A minibinder against an Asgard GyrI-like domain-containing protein

A tryptophan on a strand marked the binding site of this GyrI-like domain-containing protein from the Asgard group, where aromatic side chains mixed with polar and acidic ones.

Target sequence: MKPKIISKKELHLIGCVFYGNPFHSAKGWDTANEIGKLWKKFDELMQKNQKKLQKYLVDPDIKYEVHIDPEVSKEENKWYVFVGTEVENLEEMPLQLFHKILPKTRYAVFTTKGQEYLKANDVIYKEWLPESNFDESFSFQIQVYDSKRYFGLDNEESEIDFYIPIK

The starting binder had 63 residues and three helices: RRRSPRESRALDAFIDMARERLEERGVDPDDPDFNRALLAVLSSFRRDGRSLDEIIADYVRRR

Predicted structure:
Amino acid sequence: MKPKIISKKELHLIGCVFYGNPFHSAKGWDTANEIGKLWKKFDELMQKNQKKLQKYLVDPDIKYEVHIDPEVSKEENKWYVFVGTEVENLEEMPLQLFHKILPKTRYAVFTTKGQEYLKANDVIYKEWLPESNFDESFSFQIQVYDSKRYFGLDNEESEIDFYIPIK
Amino acid sequence: RRRSPRESRALDAFIDMARERLEERGVDPDDPDFNRALLAVLSSFRRDGRSLDEIIADYVRRR
């Protein structure tokens, strides 16, 4: 899996955020599903605000899941997860949605197909990045879910793009 | 210094645990369809707010 190298201007997202361990224990032995709860909340709020927002959406088929390590880290098992969609020229923010601005940067873009998802983080962070001439420019990762290319993780034709900020 | 983000390390551990839970529920890890089962569980994890155990129990029940 080889990345494409692109430059991208500031990315303006609206969406929902969670801070914590999204895979934390429930009942001491099970795994709670904070990511699924976040996507469900995002979808509900987008439906609630559809008429207000639709003219500001860059592409309604494309949704983003962003994982952000905090700059000052006191807890190694906690980070931010943001689920959202790209907007432009948004004049007024709905009360229950957050505006997140990701900085202008270059990206290494890795596209997984089917089962490649299971190894994506190993390929990116253990194999490619250490052998590249790049450093990470920021401590976040973007996963891009395009409804024209993503049909669930268990569909062998599903594609997910991983955007890794580099310098 | 390490460049592995927190999500990457946590996801690896989560995937390993999901494999163990599937095996405990009788899914054969040597079955050529095992990774498809794992991916179905992971796909469901993003779909709604059900816990991992709930998703795996439902998957096994429907087989």
């Amino acid at each position: 899996m080889k990345p494409k190298i692109i430059s991208k201007k500031e990315l303006h997202l609206i969406g929902c955020v969670f801070y914590g361990n999204p895979f934390h224990s429930a009942k001491g032995w099970d795994t709670a599903n904070e990511i699924g709860k976040l996507w469900k909340k995002f979808d509900e709020l987008m439906q609630k605000n559809q008429k207000k927002l639709q003219k500001y959406l860059v592409d309604p088929d494309i949704k983003y899941e962003v994982h952000i390590d905090p700059e000052v880290s006191k807890e190694e098992n906690k980070w931010y997860v943001f689920v959202g969609t790209e907007v432009e020229n948004l004049e007024e923010m709905p009360l229950q949605l957050f505006h997140k601005i990701l900085p202008k940067t270059r990206y290494a873009v890795f596209t997984t197909k089917g089962q490649e998802y299971l190894k994506a983080n190993d390929v990116i962070y253990k194999e490619w990045l250490p052998e590249s001439n790049f450093d990470e420019s920021f401590s976040f990762q973007i996963q891009v879910y395009d409804s024209k290319r993503y049909f669930g993780l268990d569909n062998e034709e599903s594609e997910i793009d991983f955007y890794i900020p580099i310098k | 210094r390490r460049r592995s983000p927190r999500e990457s390390r946590a996801l690896d551990a989560f995937i390993d645990m999901a494999r163990e839970r599937l095996e405990e529920r009788g899914v054969d890890p040597d079955d050529p369809d095992f990774n498809r089962a794992l991916l179905a569980v992971l796909s469901s994890f993003r779909r709604d707010g059900r816990s991992l155990d709930e998703i795996i129990a439902d998957y096994v029940r429907r087989r």

All structures were computed, and every outcome describes the predicted quality of an interface, untested by experiment. Each mutant was made from, and compared with, the best design so far, called the parent sequence.

P5H/D12E decreased predicted affinity. In the binder's opening loop, P5 had rested against target Y125, whereas histidine only grazed target D69. On helix 1, E12 gained a salt bridge to target K126 but stayed near the like charge of target D122. Neither edit was kept.

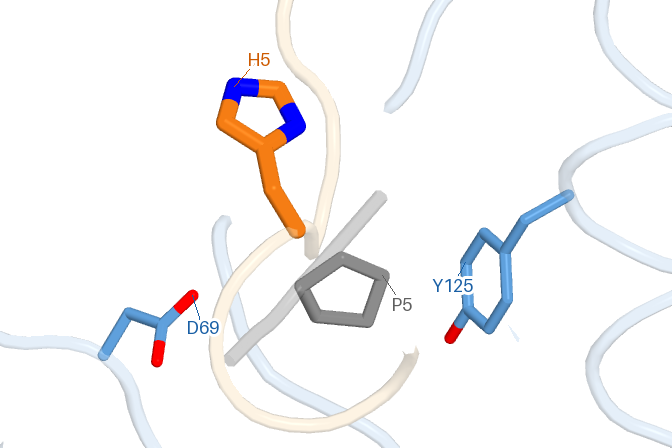
P5H beside target D69 and Y125, with the old side chain gray, the new one orange and target residues blue. Only one of the repeated predictions is pictured each time, with dashes for its possible hydrogen bonds; the discussion ignores those that don't recur across predictions.

E7P/A10L was superior by the score and became the parent sequence. On helix 1, A10 had touched target F23 and W79, and leucine reached P22 and H67 as well. In the loop, proline gave up E7's contact with target H67 and hydrogen bond to N121. The pose shifted, pairing binder R9 with target E136 and binder L11 with target Y117. Leucine probably filled the aromatic pocket better, though neither edit was tested alone.

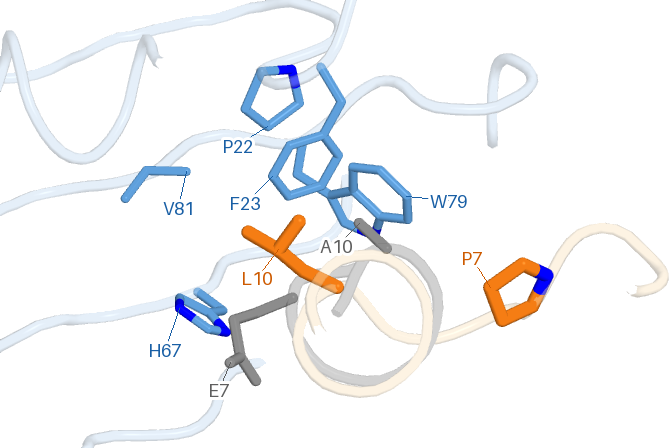
A10L and E7P near target P22, F23, H67 and W79, with the old binder laid onto the new pose.

With L10P/N35D, predicted affinity decreased sharply. P10 retained target H67 and W79 but lost P22 and F23, while binder position 35, on helix 2, still met target L118. Proline is short and disrupts helical hydrogen bonding, which made it the likelier cause.

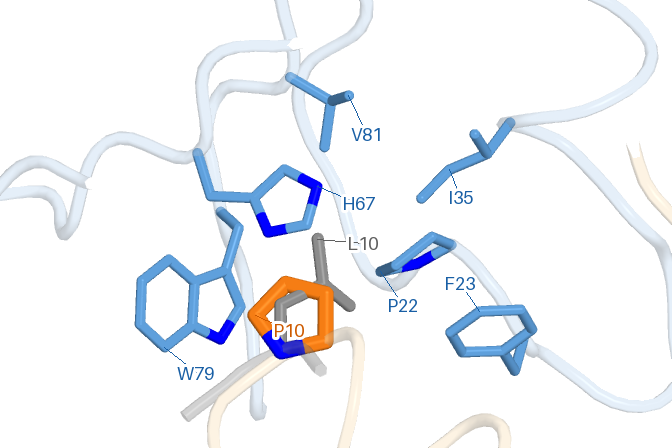
L10P among target P22, F23, H67 and W79.

L42D/F45N, both on helix 2, was far inferior by the score. Binder F45 had lain against target F23, N33 and I35; asparagine instead hydrogen-bonded to the backbone of target L153. D42 pressed a charge against target Y117 and L153, which leucine had only brushed. Losing the ring and partly burying an acid could both have been costly.

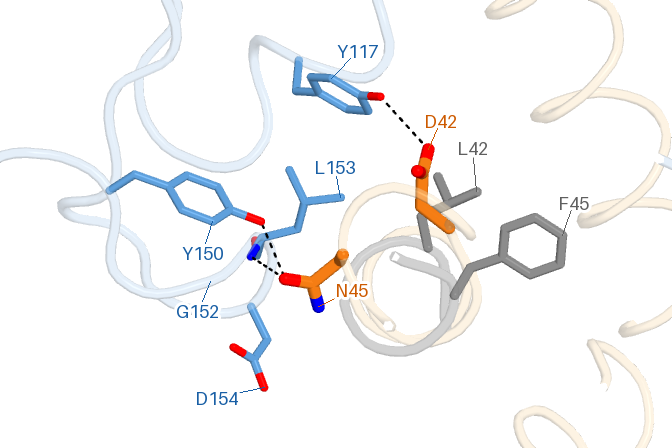
F45N and L42D near target Y117, Y150 and L153, with the old binder laid onto the new pose.

L39Y caused a large decrease in predicted affinity. This helix 2 leucine had nestled among target Q115, L118, L153 and D154. The mutant could not be placed reliably, so crowding by the larger ring was only an inference.

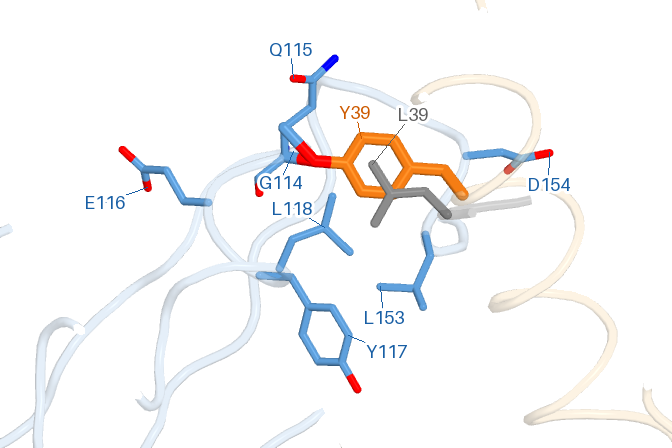
L39Y with target Q115, L118, L153 and D154.

By the score, F45P was far inferior to the parent sequence. Proline kept the backbone hydrogen bond to target N33 and added one to G36, but lost target F23 and I35 as the pose shifted. Backbone bonding apparently could not replace the ring, and proline may also have strained the helix.

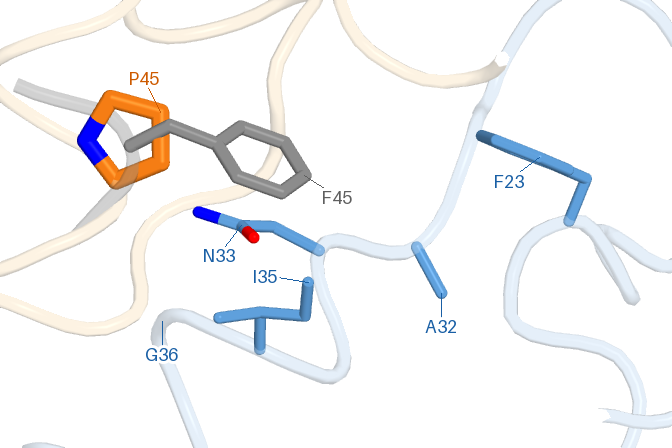
F45P with target F23, N33, I35 and G36.

Predicted affinity decreased steeply for F45K. No dependable binding pose emerged. A flexible, charged lysine was presumably a poor partner for target F23 and I35, the nonpolar neighbours of the original ring.

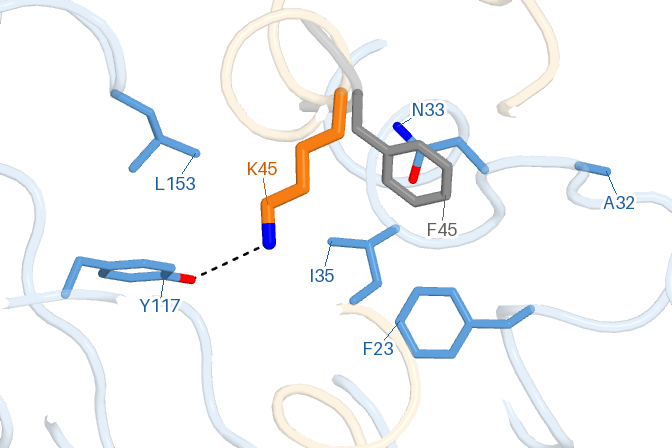
F45K near target F23, N33, I35 and L153.

F45Y/G49R was also far inferior by the score, and its placement was uncertain. Tyrosine added a hydroxyl to the ring, while arginine replaced a loop glycine that had skirted target N33, G36, K37 and K40. The hydroxyl, lost loop flexibility or repulsion from those lysines could each have contributed.

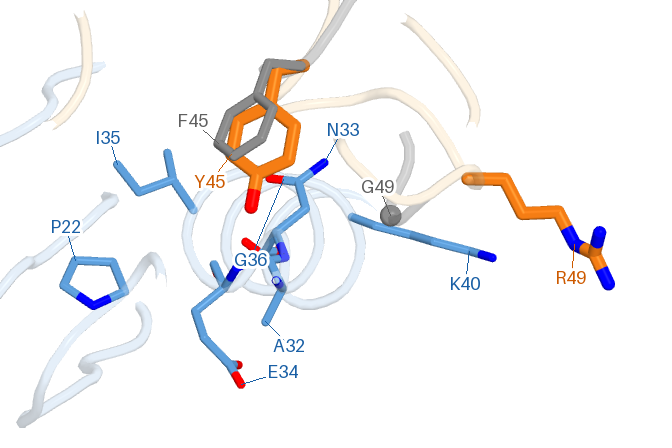
F45Y and G49R laid onto the earlier design's pose, near target P22, N33, I35 and K40.

L39G/L42A greatly decreased predicted affinity and yielded no trustworthy pose. Both edits stripped nonpolar bulk from the helix 2 surface facing target L118 and L153, where binder L39 had made the closer contact. Glycine may also have loosened the helix.

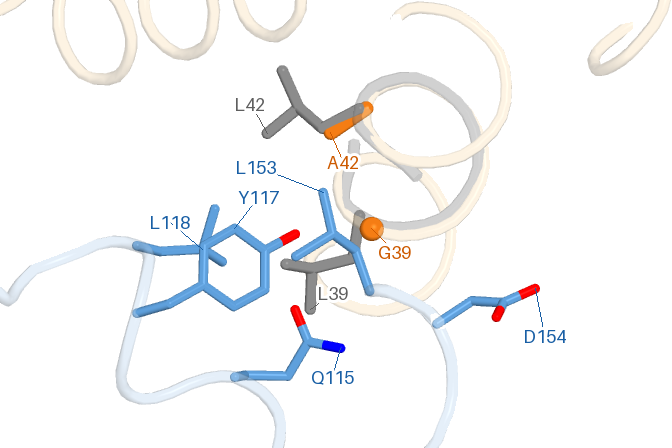
L39G and L42A facing target Q115, Y117, L118 and L153.

D48E left predicted affinity essentially unchanged, and the parent sequence stayed. This binder loop position hydrogen-bonded to target N33 through its backbone with either acid, so the extra side-chain length seemed to matter little.

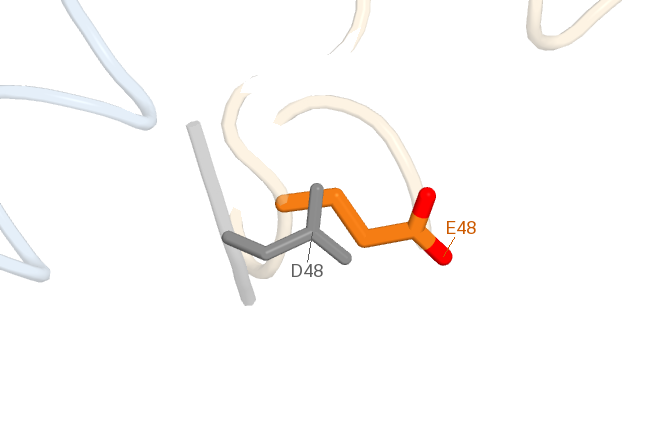
D48E, with no target residue near enough to be drawn.

The R46L/L52S mutant proved far inferior by the score. On helix 2, R46 had formed a salt bridge with target E65, hydrogen-bonded to Y117 and leaned on target W39 and Y145. Leucine offered only a backbone hydrogen bond to target N33. On helix 3, S52 lost leucine's packing and backbone bond with target T31, and the pose moved. The effects of the two edits could not be separated.

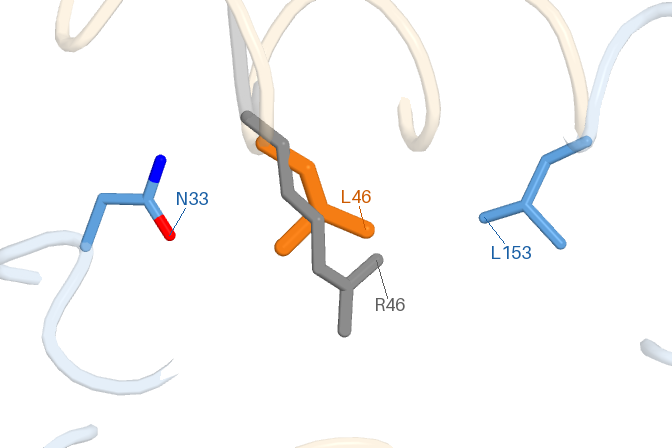
R46L near target N33 and L153, with the old binder laid onto the new pose.

L39E decreased predicted affinity sharply, leaving the binder without a reliable placement. Glutamate would have brought a charge between target L118 and L153 and near the acidic D154, a setting probably better suited to leucine.

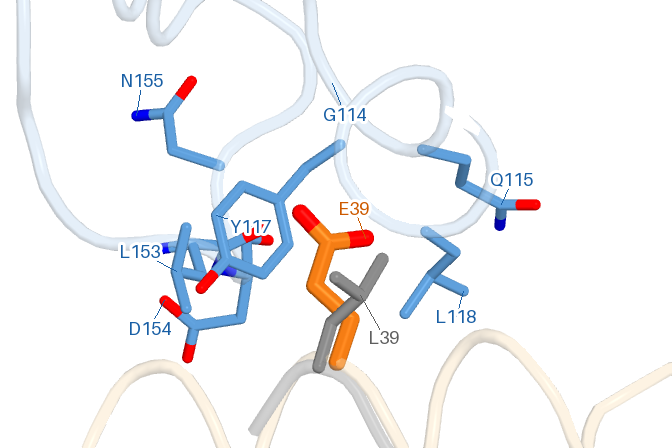
L39E laid onto the earlier design's pose, among target Q115, L118, L153 and D154.

For L10N/S43H, the decrease in predicted affinity was large. Binder N10 hydrogen-bonded to target H67 but lost P22 and F23, and the pose shifted. On helix 2, H43 preserved serine's bond to the backbone of target L153 and also touched G152 and D154. Lost nonpolar contact at position 10 was a plausible cause, though not an isolated one.

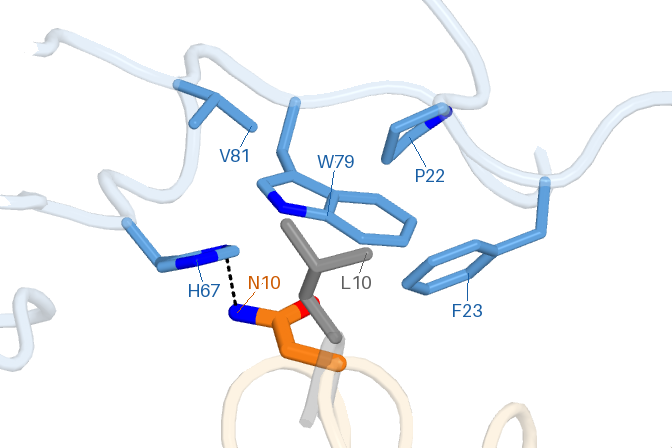
L10N with target P22, F23, H67 and W79.

I55M, on helix 3, was far inferior by the score. Both side chains merely skimmed target N33, so direct contacts did not explain the result. The pose shifted, and binder R9 lost target Y125 and E136, perhaps because methionine altered packing within the binder.

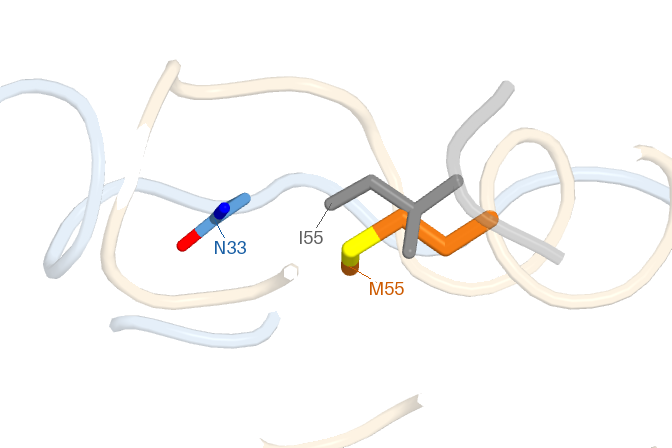
I55M beside target N33.

Predicted affinity decreased with L10F. Phenylalanine kept leucine's contacts with target P22, F23, H67 and W79 and added I35. No lost contact accounted for the decrease; the rigid ring may simply have fitted less comfortably.

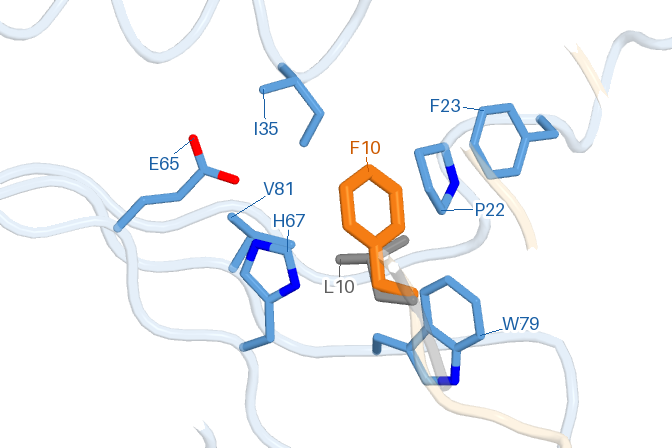
L10F among target P22, F23, I35, H67 and W79.

D48T increased predicted affinity and was carried into the parent sequence. The loop's backbone hydrogen bond to target N33 persisted, and binder R46 gained contact with target L153. Since glutamate had changed little here, removing the charge or adding a branched side chain may have helped the loop settle.

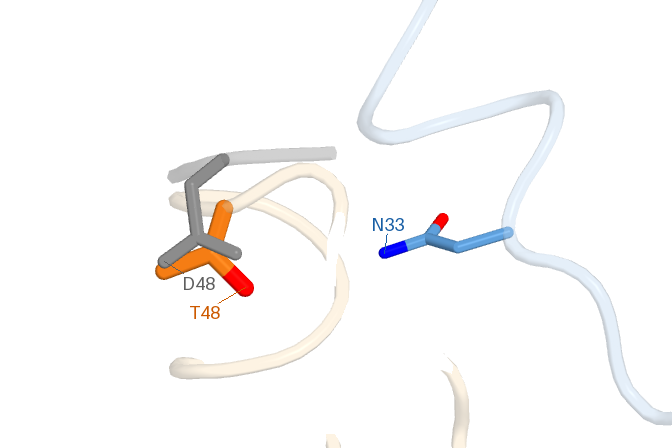
D48T beside target N33.

I15V/F45N was far inferior to the new parent sequence by the score. On helix 1, the shorter V15 scarcely reached target L118, which isoleucine had contacted. Binder N45 hydrogen-bonded to target N33 but lost F23, and the pose shifted. This echoed the other replacements of F45, although valine may have shared the cost.

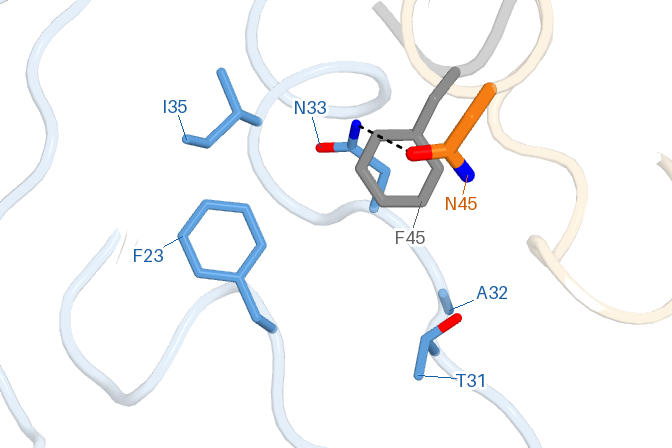
F45N with target F23, T31, N33 and I35.

The best design overall carried E7P/A10L/D48T and was superior to the start by the score: RRRSPRPSRLLDAFIDMARERLEERGVDPDDPDFNRALLAVLSSFRRTGRSLDEIIADYVRRR

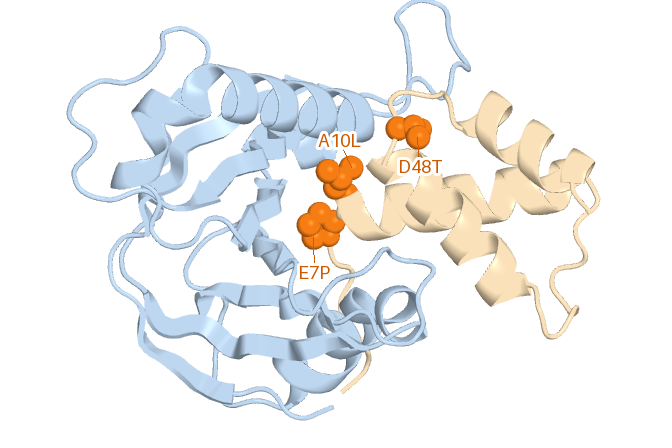
The final complex, with the target pale blue, the binder pale orange and the side chains changed by E7P/A10L/D48T as orange spheres.

For this target, the predictions favored nonpolar side chains of well-matched size. At binder position 10, the best design had leucine against target P22, F23, H67 and W79. Phenylalanine was inferior there, as were designs with alanine, proline or asparagine, each of which also differed elsewhere. Binder position 39 favored leucine over tyrosine or glutamate beside target L118 and L153. Position 45 favored phenylalanine against target F23 and N33, and every mutant that replaced it was far inferior.

Polar contacts surrounded these anchors in the final model: binder R46 paired with target E65, binder R9 with target D69 and E136, and the binder backbone bonded to target N33 and T31. The predictions favored keeping that arrangement, with threonine rather than an acid at binder position 48 and isoleucine rather than methionine at 55. They disfavored charge, proline or extra bulk at the nonpolar anchors, even where such edits added a contact.